Editing a minibinder against DmX-like protein 2

The target is DmX-like protein 2 from Elateroidea, possibly a single domain of it.

Target sequence: MCNTGHSSESKNVCIWDSILPHGKALVASFTCHEQGASSLVYAPQHQVLVSTGKKGDVCVIDIRTRGIRHRFQAHESAVKCVAIEPHEEYFATGSADGDIKIWGVSVPTVLLSLPAEHARSSFFKNIGQGVTQLHIDSCGRLFSCGADGSMKVRQLPNRETLLNH

Starting binder sequence: DSRLLKRINVAALASSITESLAPDKSQTVEFKVDGDSYRLSIRQISEDEDFATFDVVLRDADTDEEILRFTYIYPLPPN

The predicted pose of the binder on its target:
């Protein structure tokens, strides 16, 4: 059984085997985000890890080859959250600016851009900025929460339309 | 987060009801789950050529307490 996570070391995305003894559990590590990692999601069916960075960057890792498959700039501000749909064919990123973008897992292309889906800044001092939480269900509904506590549910185009665009 | 998951489950149920009933711009529906009564209020707040947007509020039907509110955004058929 493998676990994944972020580290403050120079290799800031790590994969551990939770069955191995302490000290031998580290299976792989990567330097993905020069200015800090923010969020990640694991796709066990396709053996892919999607990691996001505080400078708007995304790193897609192939766990089987232990290599970086794609690296790209997704947003101009921090990626705050990431969610992958249950079939692992596309994923969503939400930024501190309140933008949401949908990406292909296999090809690093934007499938849909949702600018200003949530407020850029909270009018409450103790709440963060932009898109704070994301989820995609099996029906293609995108659930998103903003820093102001608002929630939106957006029905995405069907998978065939998204992926063939 | 179990709190987020509960909100998602409720929002998904409310979205499914909204999709089934939204031939009209505003509707109120009552239903029961495990003996508890709920009232779902659906109000269209805007529409452009691509999307219809709804304000959806779920309330306890007995106490009228607001349990959850969200914006539902649904794509319109192409012209």
């Amino acid at each position: 059984m493998c676990n994944t996570g972020h580290s403050s070391e120079s290799k800031n995305v790590c994969i551990w085997d939770s069955i191995l003894p302490h000290g031998k559990a580290l299976v792989a590590s990567f330097t993905c985000h020069e200015q800090g990692a923010s969020s990640l999601v694991y796709a066990p069916q396709h053996q892919v890890l999607v990691s996001t960075g505080k400078k708007g960057d995304v790193c897609v890792i192939d766990i089987r080859t232990r290599g970086i498959r794609h690296r790209f700039q997704a947003h101009e501000s921090a990626v705050k959250c990431v969610a992958i749909e249950p079939h692992e064919e596309y994923f969503a990123t939400g930024s501190a600016d309140g933008d949401i973008k949908i990406w292909g897992v296999s090809v690093p292309t934007v499938l849909l851009s949702l600018p200003a889906e949530h407020a850029r800044s909270s009018f409450f001092k103790n709440i963060g900025q932009g898109v704070t939480q994301l989820h995609i269900d099996s029906c293609g509904r995108l659930f998103s929460c903003g820093a102001d506590g608002s929630m939106k549910v957006r029905q995405l185009p069907n998978r065939e339309t998204l992926l063939n665009h | 987060d179990s709190r987020l998951l509960k909100r998602i489950n409720v929002a998904a149920l409310a979205s499914s009801i909204t999709e089934s009933l939204a031939p009209d711009k505003s509707q109120t529906v009552e239903f029961k789950v495990d003996g508890d009564s709920y009232r779902l209020s659906i109000r269209q707040i805007s529409e452009d050529e691509d999307f219809a947007t709804f304000d959806v509020v779920l309330r306890d039907a007995d106490t009228d307490e607001e349990i959850l509110r969200f914006t539902y955004i649904y794509p319109l058929p192409p012209n």

All structures here are generated by a model, and every effect on binding is predicted from them rather than measured.

1. The starting design is the first template. In its first helix, I8 rests against the target's H135 and F143. What does I8L do? Result: The edit is predicted to be damaging, and the variant has no reliable placement on the target. Leucine is as large and as hydrophobic as isoleucine but branches farther from the backbone, so the difficulty is probably one of shape.

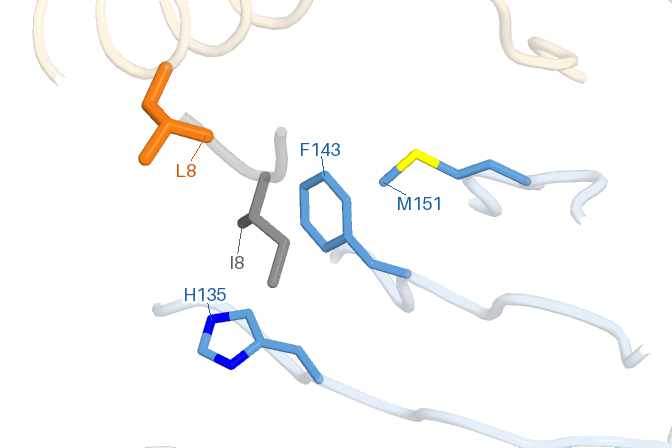
I8L near the target's H135, F143 and M151, with the variant overlaid on the template's pose, the old side chain gray, the new one orange and target residues blue. In every panel, a dashed line is a polar contact in that particular model; the discussion ignores those that don't recur across predictions.

2. Y72, in the binder's fourth strand, lies against the target's V153. How does Y72A fare? Result: The modelled interface deteriorates, and the binder's position becomes uncertain. Alanine removes the whole ring, which likely leaves the hydrophobic V153 poorly covered.

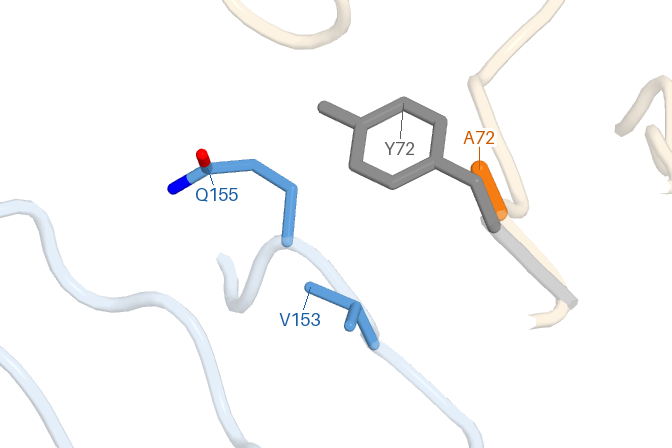
Y72A overlaid on the template's pose, beside the target's V153 and Q155.

3. In the first helix, R7 contacts the target's M151, and A12 contacts its F143. What follows from R7V with A12Q? Result: The predicted effect is negative, with no dependable binding arrangement. Valine has less reach than arginine and suits a helix less well, while glutamine puts a larger, polar group beside an aromatic ring. Either could be responsible.

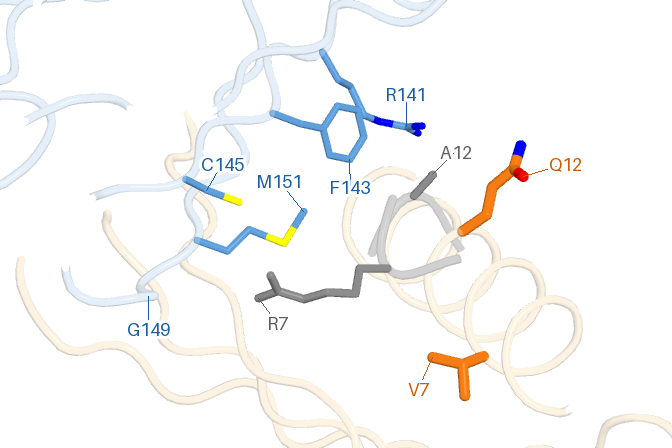
R7V and A12Q overlaid on the template's pose, with the target's R141, F143, C145, G149 and M151.

4. On the fourth strand, F70 touches the target's M151 and V153. The binder's I73 forms backbone hydrogen bonds with the target's V153 and Q155 and leans on its R154. How does the pair F70Y and I73L compare with the template? Result: This variant is predicted to be damaging, and the model cannot place it with confidence. The added hydroxyl may be awkward among nonpolar side chains, or leucine may support the strand less well than isoleucine. The two effects cannot be separated.

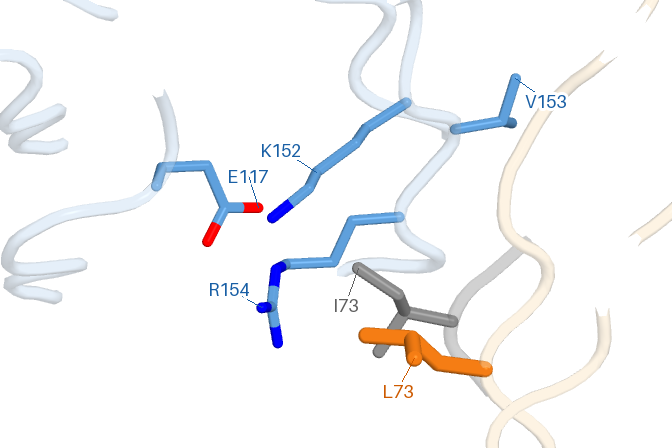
I73L overlaid on the template's pose, near the target's E117, K152, V153 and R154.

5. R7 of the binder's first helix lies against the target's M151. What happens with R7K alone? Result: The edit is predicted to be tolerated, with essentially no change, and the template stays as it is. K7 only grazes M151. Lysine keeps the positive charge and a long, flexible chain, and the weakened contact appears to matter little.

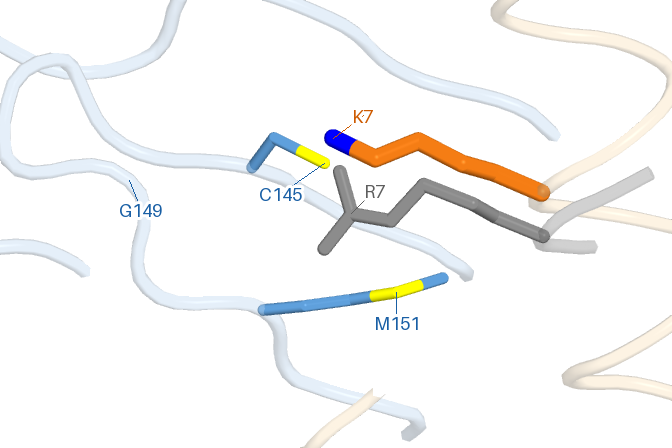
R7K with the target's C145, G149 and M151.

6. F51, in the binder's third strand, makes only glancing contact with the target's R154. What is the effect of F51R? Result: The modelled interface deteriorates, and no trustworthy pose emerges. So faint a contact hardly explains this. A new positive charge may be repelled by R154, or the phenylalanine may help hold the binder's own fold together.

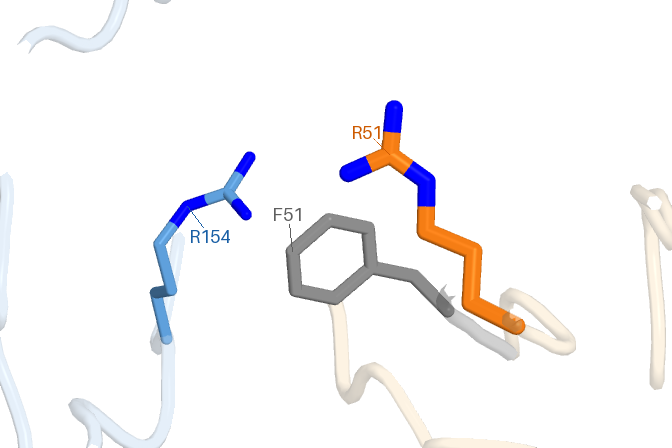
F51R overlaid on the template's pose, next to the target's R154.

7. The ring of the binder's Y72 sits against the target's V153. What comes of Y72F, which removes only the hydroxyl? Result: The predicted effect is positive, and this variant becomes the template. F72 keeps the contact with V153, although the salt bridge between the binder's E19 and the target's R141 is lost. The contacts alone do not explain the gain, but a wholly nonpolar ring plausibly suits a valine neighbour better.

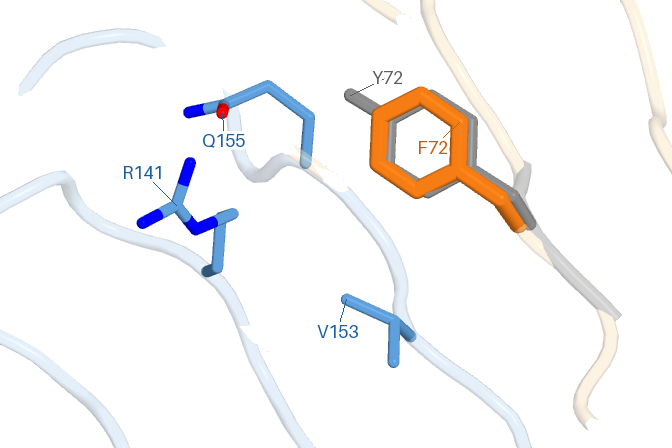
Y72F with the target's R141, V153 and Q155.

8. Near the start of the first helix, L4 touches the target's Q133. What does L4F bring? Result: The edit is predicted to be advantageous and joins Y72F in the template. F4 still meets Q133 and also reaches the target's L134, H135 and C145, while the binder's R7 settles against the target's M151 again. The broad ring seems to cover surface that leucine leaves open.

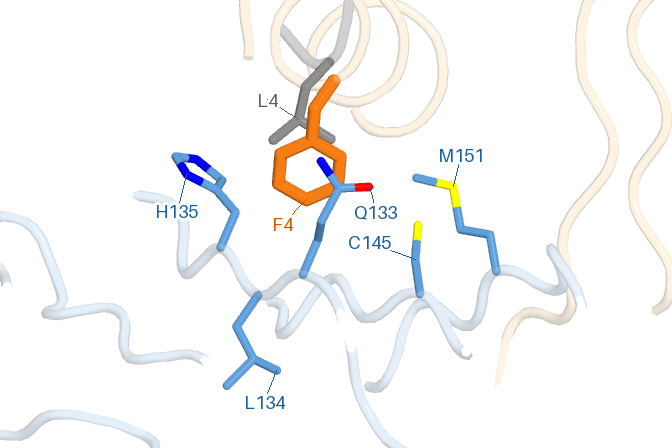
L4F with the target's Q133, L134, H135, C145 and M151.

9. In the fourth strand, F70 covers the target's M151 and V153, and F72 also contacts V153. How do F70V and F72I perform together? Result: The modelled interface deteriorates sharply, leaving the binding mode unresolved. Both new residues are hydrophobic and favor strands, so those properties are apparently not enough. The loss of aromatic bulk at one or both positions is a likely cause.

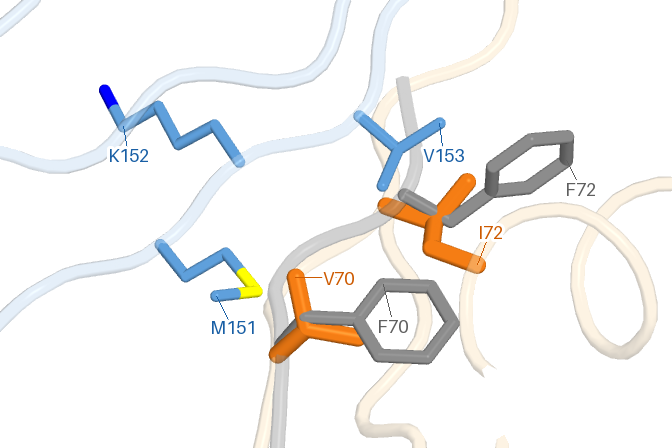
F70V and F72I with the target's M151, K152 and V153.

10. The template's F72 rests on the target's V153. What if the edit is F72E? Result: The predicted effect is strongly negative, and the variant finds no convincing position. Glutamate gives up the ring and brings a charge to a nonpolar contact, where shedding its surrounding water would be costly.

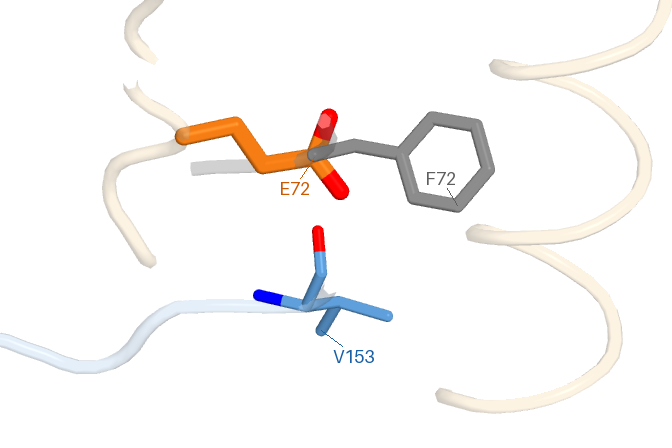
F72E beside the target's V153.

11. T71 of the binder's fourth strand makes backbone hydrogen bonds with the target's M151 and V153, pairing the two chains as in a β-sheet. What does T71M do? Result: It is predicted to be severely damaging, with no reliable pose. Methionine has the same backbone groups, so the side chain must be considered. Threonine branches at its β-carbon and favors an extended chain, and a long, flexible replacement may loosen or crowd the pairing.

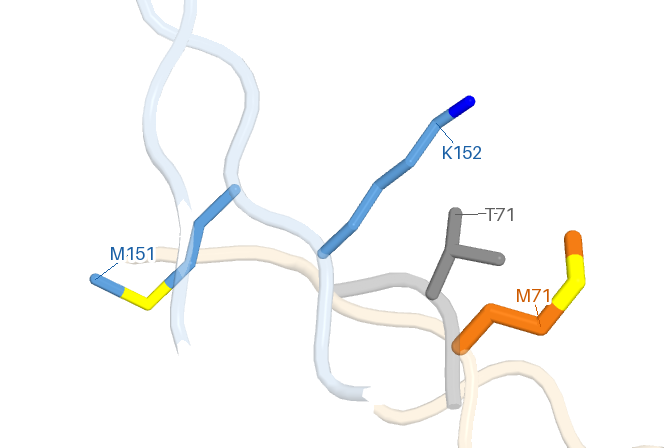
T71M with the target's M151 and K152.

12. The binder's F72 has the target's V153 as its partner. How does the variant F72A compare? Result: The modelled interface deteriorates greatly, and the binder cannot be placed with any assurance. Alanine adds no charge, so this outcome, like that of Y72A, suggests that losing the ring is costly in itself.

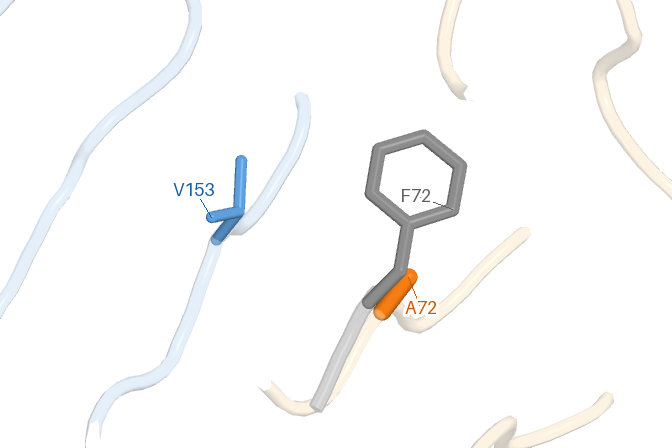
F72A overlaid on the template's pose, beside the target's V153.

13. Back in the first helix, I8 contacts the target's H135 and F143. What is the outcome of I8V? Result: The modelled interface improves, and V8 is carried into the template. Valine keeps the contacts with H135 and F143, and the binder's T71 now also rests against the target's K152. Unlike leucine, valine shares isoleucine's β-branch. The site seems to prefer bulk close to the backbone, and the shorter side chain may let the binder seat more comfortably.

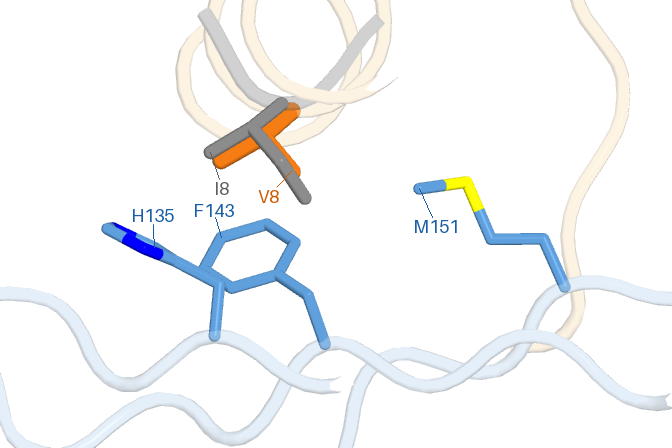
I8V with the target's H135, F143 and M151.

14. F4 in the first helix touches the target's Q133, L134, H135 and C145, while P75 in the fourth strand touches its Q155. What happens when F4W and P75M are made together? Result: The pair is predicted to be highly advantageous, and both edits enter the template. W4 retains the earlier contacts, extends to the target's F143, S144 and M151, and forms a hydrogen bond to the backbone of its L134. M75 makes a hydrogen bond to Q155 through its own backbone and lies along the target's Q155, L156 and P157. The binder's E19 also gains a hydrogen bond to Q155, and its F72 now touches that residue. Tryptophan offers a larger ring system with an NH donor, and replacing proline frees a backbone NH. Both could help, but neither edit is tested alone.

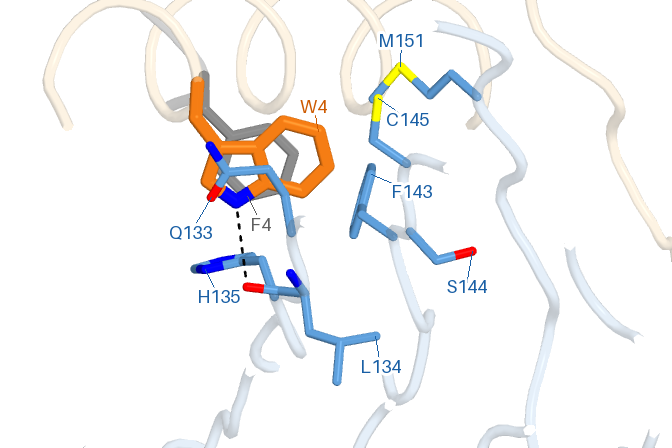
F4W with the target's Q133, L134, H135, F143, S144, C145 and M151.

15. In the current template, E19 of the first helix has a salt bridge with the target's R141 and a hydrogen bond to its Q155. What does E19Y change? Result: The predicted effect is markedly negative. Y19 makes no stable contact with the target. The binder's S15 loses touch with R141, its F72 leaves Q155, and the backbone hydrogen bond from its M75 to Q155 disappears. A new hydrogen bond between the backbone of the binder's A12 and R141 does not make up for these losses. Glutamate probably helps organize this polar patch in a way that a bulky, neutral ring cannot.

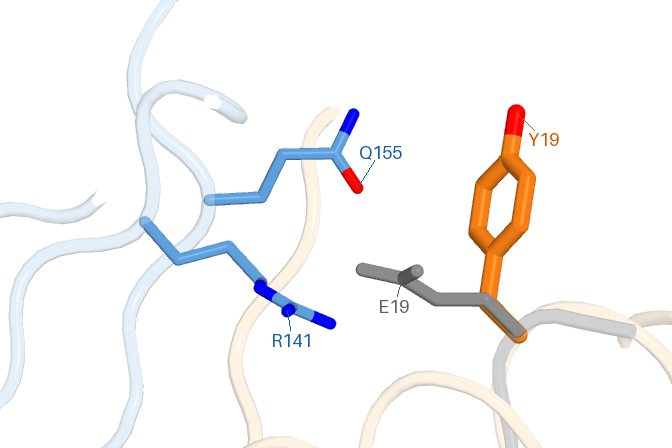
E19Y with the target's R141 and Q155.

16. A11 in the first helix sits against the target's F143 and M151, and F70 in the fourth strand against its M151 and V153. How does A11P with F70A turn out? Result: The modelled interface deteriorates badly, and the binder takes up a different pose. P11 now meets the target's G149, while A70 merely brushes its C145. Proline tends to disrupt a helix, and alanine removes a large hydrophobic surface, so either edit could account for the shift.

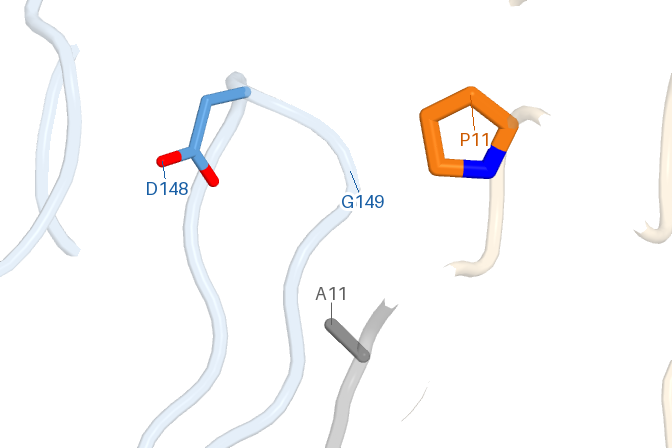
A11P near the target's D148 and G149, with the template overlaid on the variant's new pose.

17. The binder's F70 contacts the target's M151 and V153, and its F72 now contacts the target's V153 and Q155. What do F70M and F72R do together? Result: The variant is predicted to be very damaging, and its placement is unreliable. Methionine remains nonpolar but lacks a flat ring, and arginine brings a charge next to V153. The other results at position 72 make the arginine a reasonable suspect, though its share is not isolated.

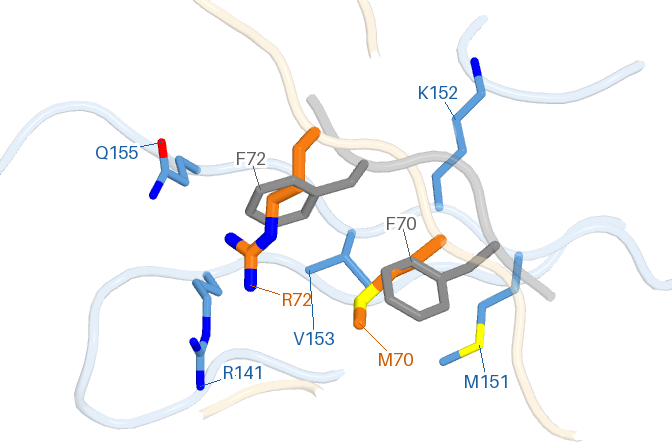
F70M and F72R overlaid on the template's pose, with the target's R141, M151, K152, V153 and Q155.

18. With the template's F72 touching both V153 and Q155 of the target, how does F72E fare in this setting? Result: Once more the predicted effect is strongly negative, and no credible pose is found. Glutamate could in principle accept a hydrogen bond from Q155, but that prospect apparently does not offset the loss of nonpolar cover over V153.

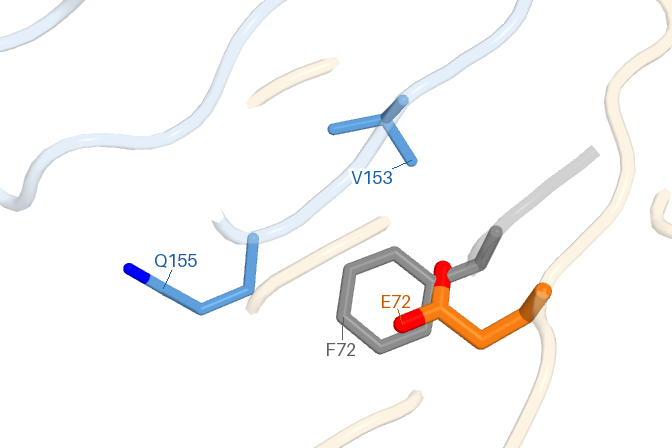
F72E with the target's V153 and Q155.

The best design overall is variant 14, which differs from the start by L4W, I8V, Y72F and P75M. Its modelled interface is much improved and is predicted with confidence.

Final binder sequence: DSRWLKRVNVAALASSITESLAPDKSQTVEFKVDGDSYRLSIRQISEDEDFATFDVVLRDADTDEEILRFTFIYMLPPN

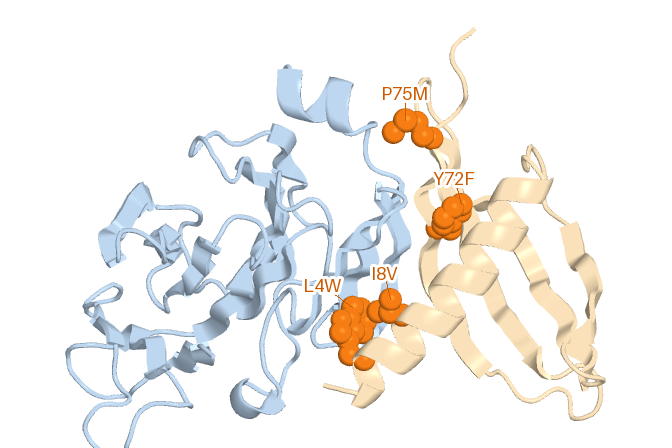
The whole final complex, with the target pale blue, the binder pale orange and the side chains that differ from the start shown as orange spheres.

For this target, the predictions favor a binder that lays a helix across H135, R141, F143 and M151 and pairs a strand with the backbone from M151 to Q155. On the binder's helix, they favor a large aromatic residue at position 4, with tryptophan in the best design, and a compact β-branched residue at position 8, where valine does best. Alanines at 11 and 12 lie against the target's F143, although neither is tested alone. The binder's S15, S16 and E19 engage the target's R141, with glutamate strongly preferred to tyrosine at 19. Position 7 accepts arginine or lysine.

On the binder's strand, the predictions favor phenylalanine at 72 over the target's V153, and threonine at 71. F70 and I73 are worth keeping, though they are only ever replaced alongside other edits. Methionine at 75 adds a backbone hydrogen bond and reaches the target's L156 and P157, but it shares the credit with W4. The predictions argue against small or charged residues at 72, leucine at 8, methionine at 71 and arginine at 51, and less conclusively against proline within the helix.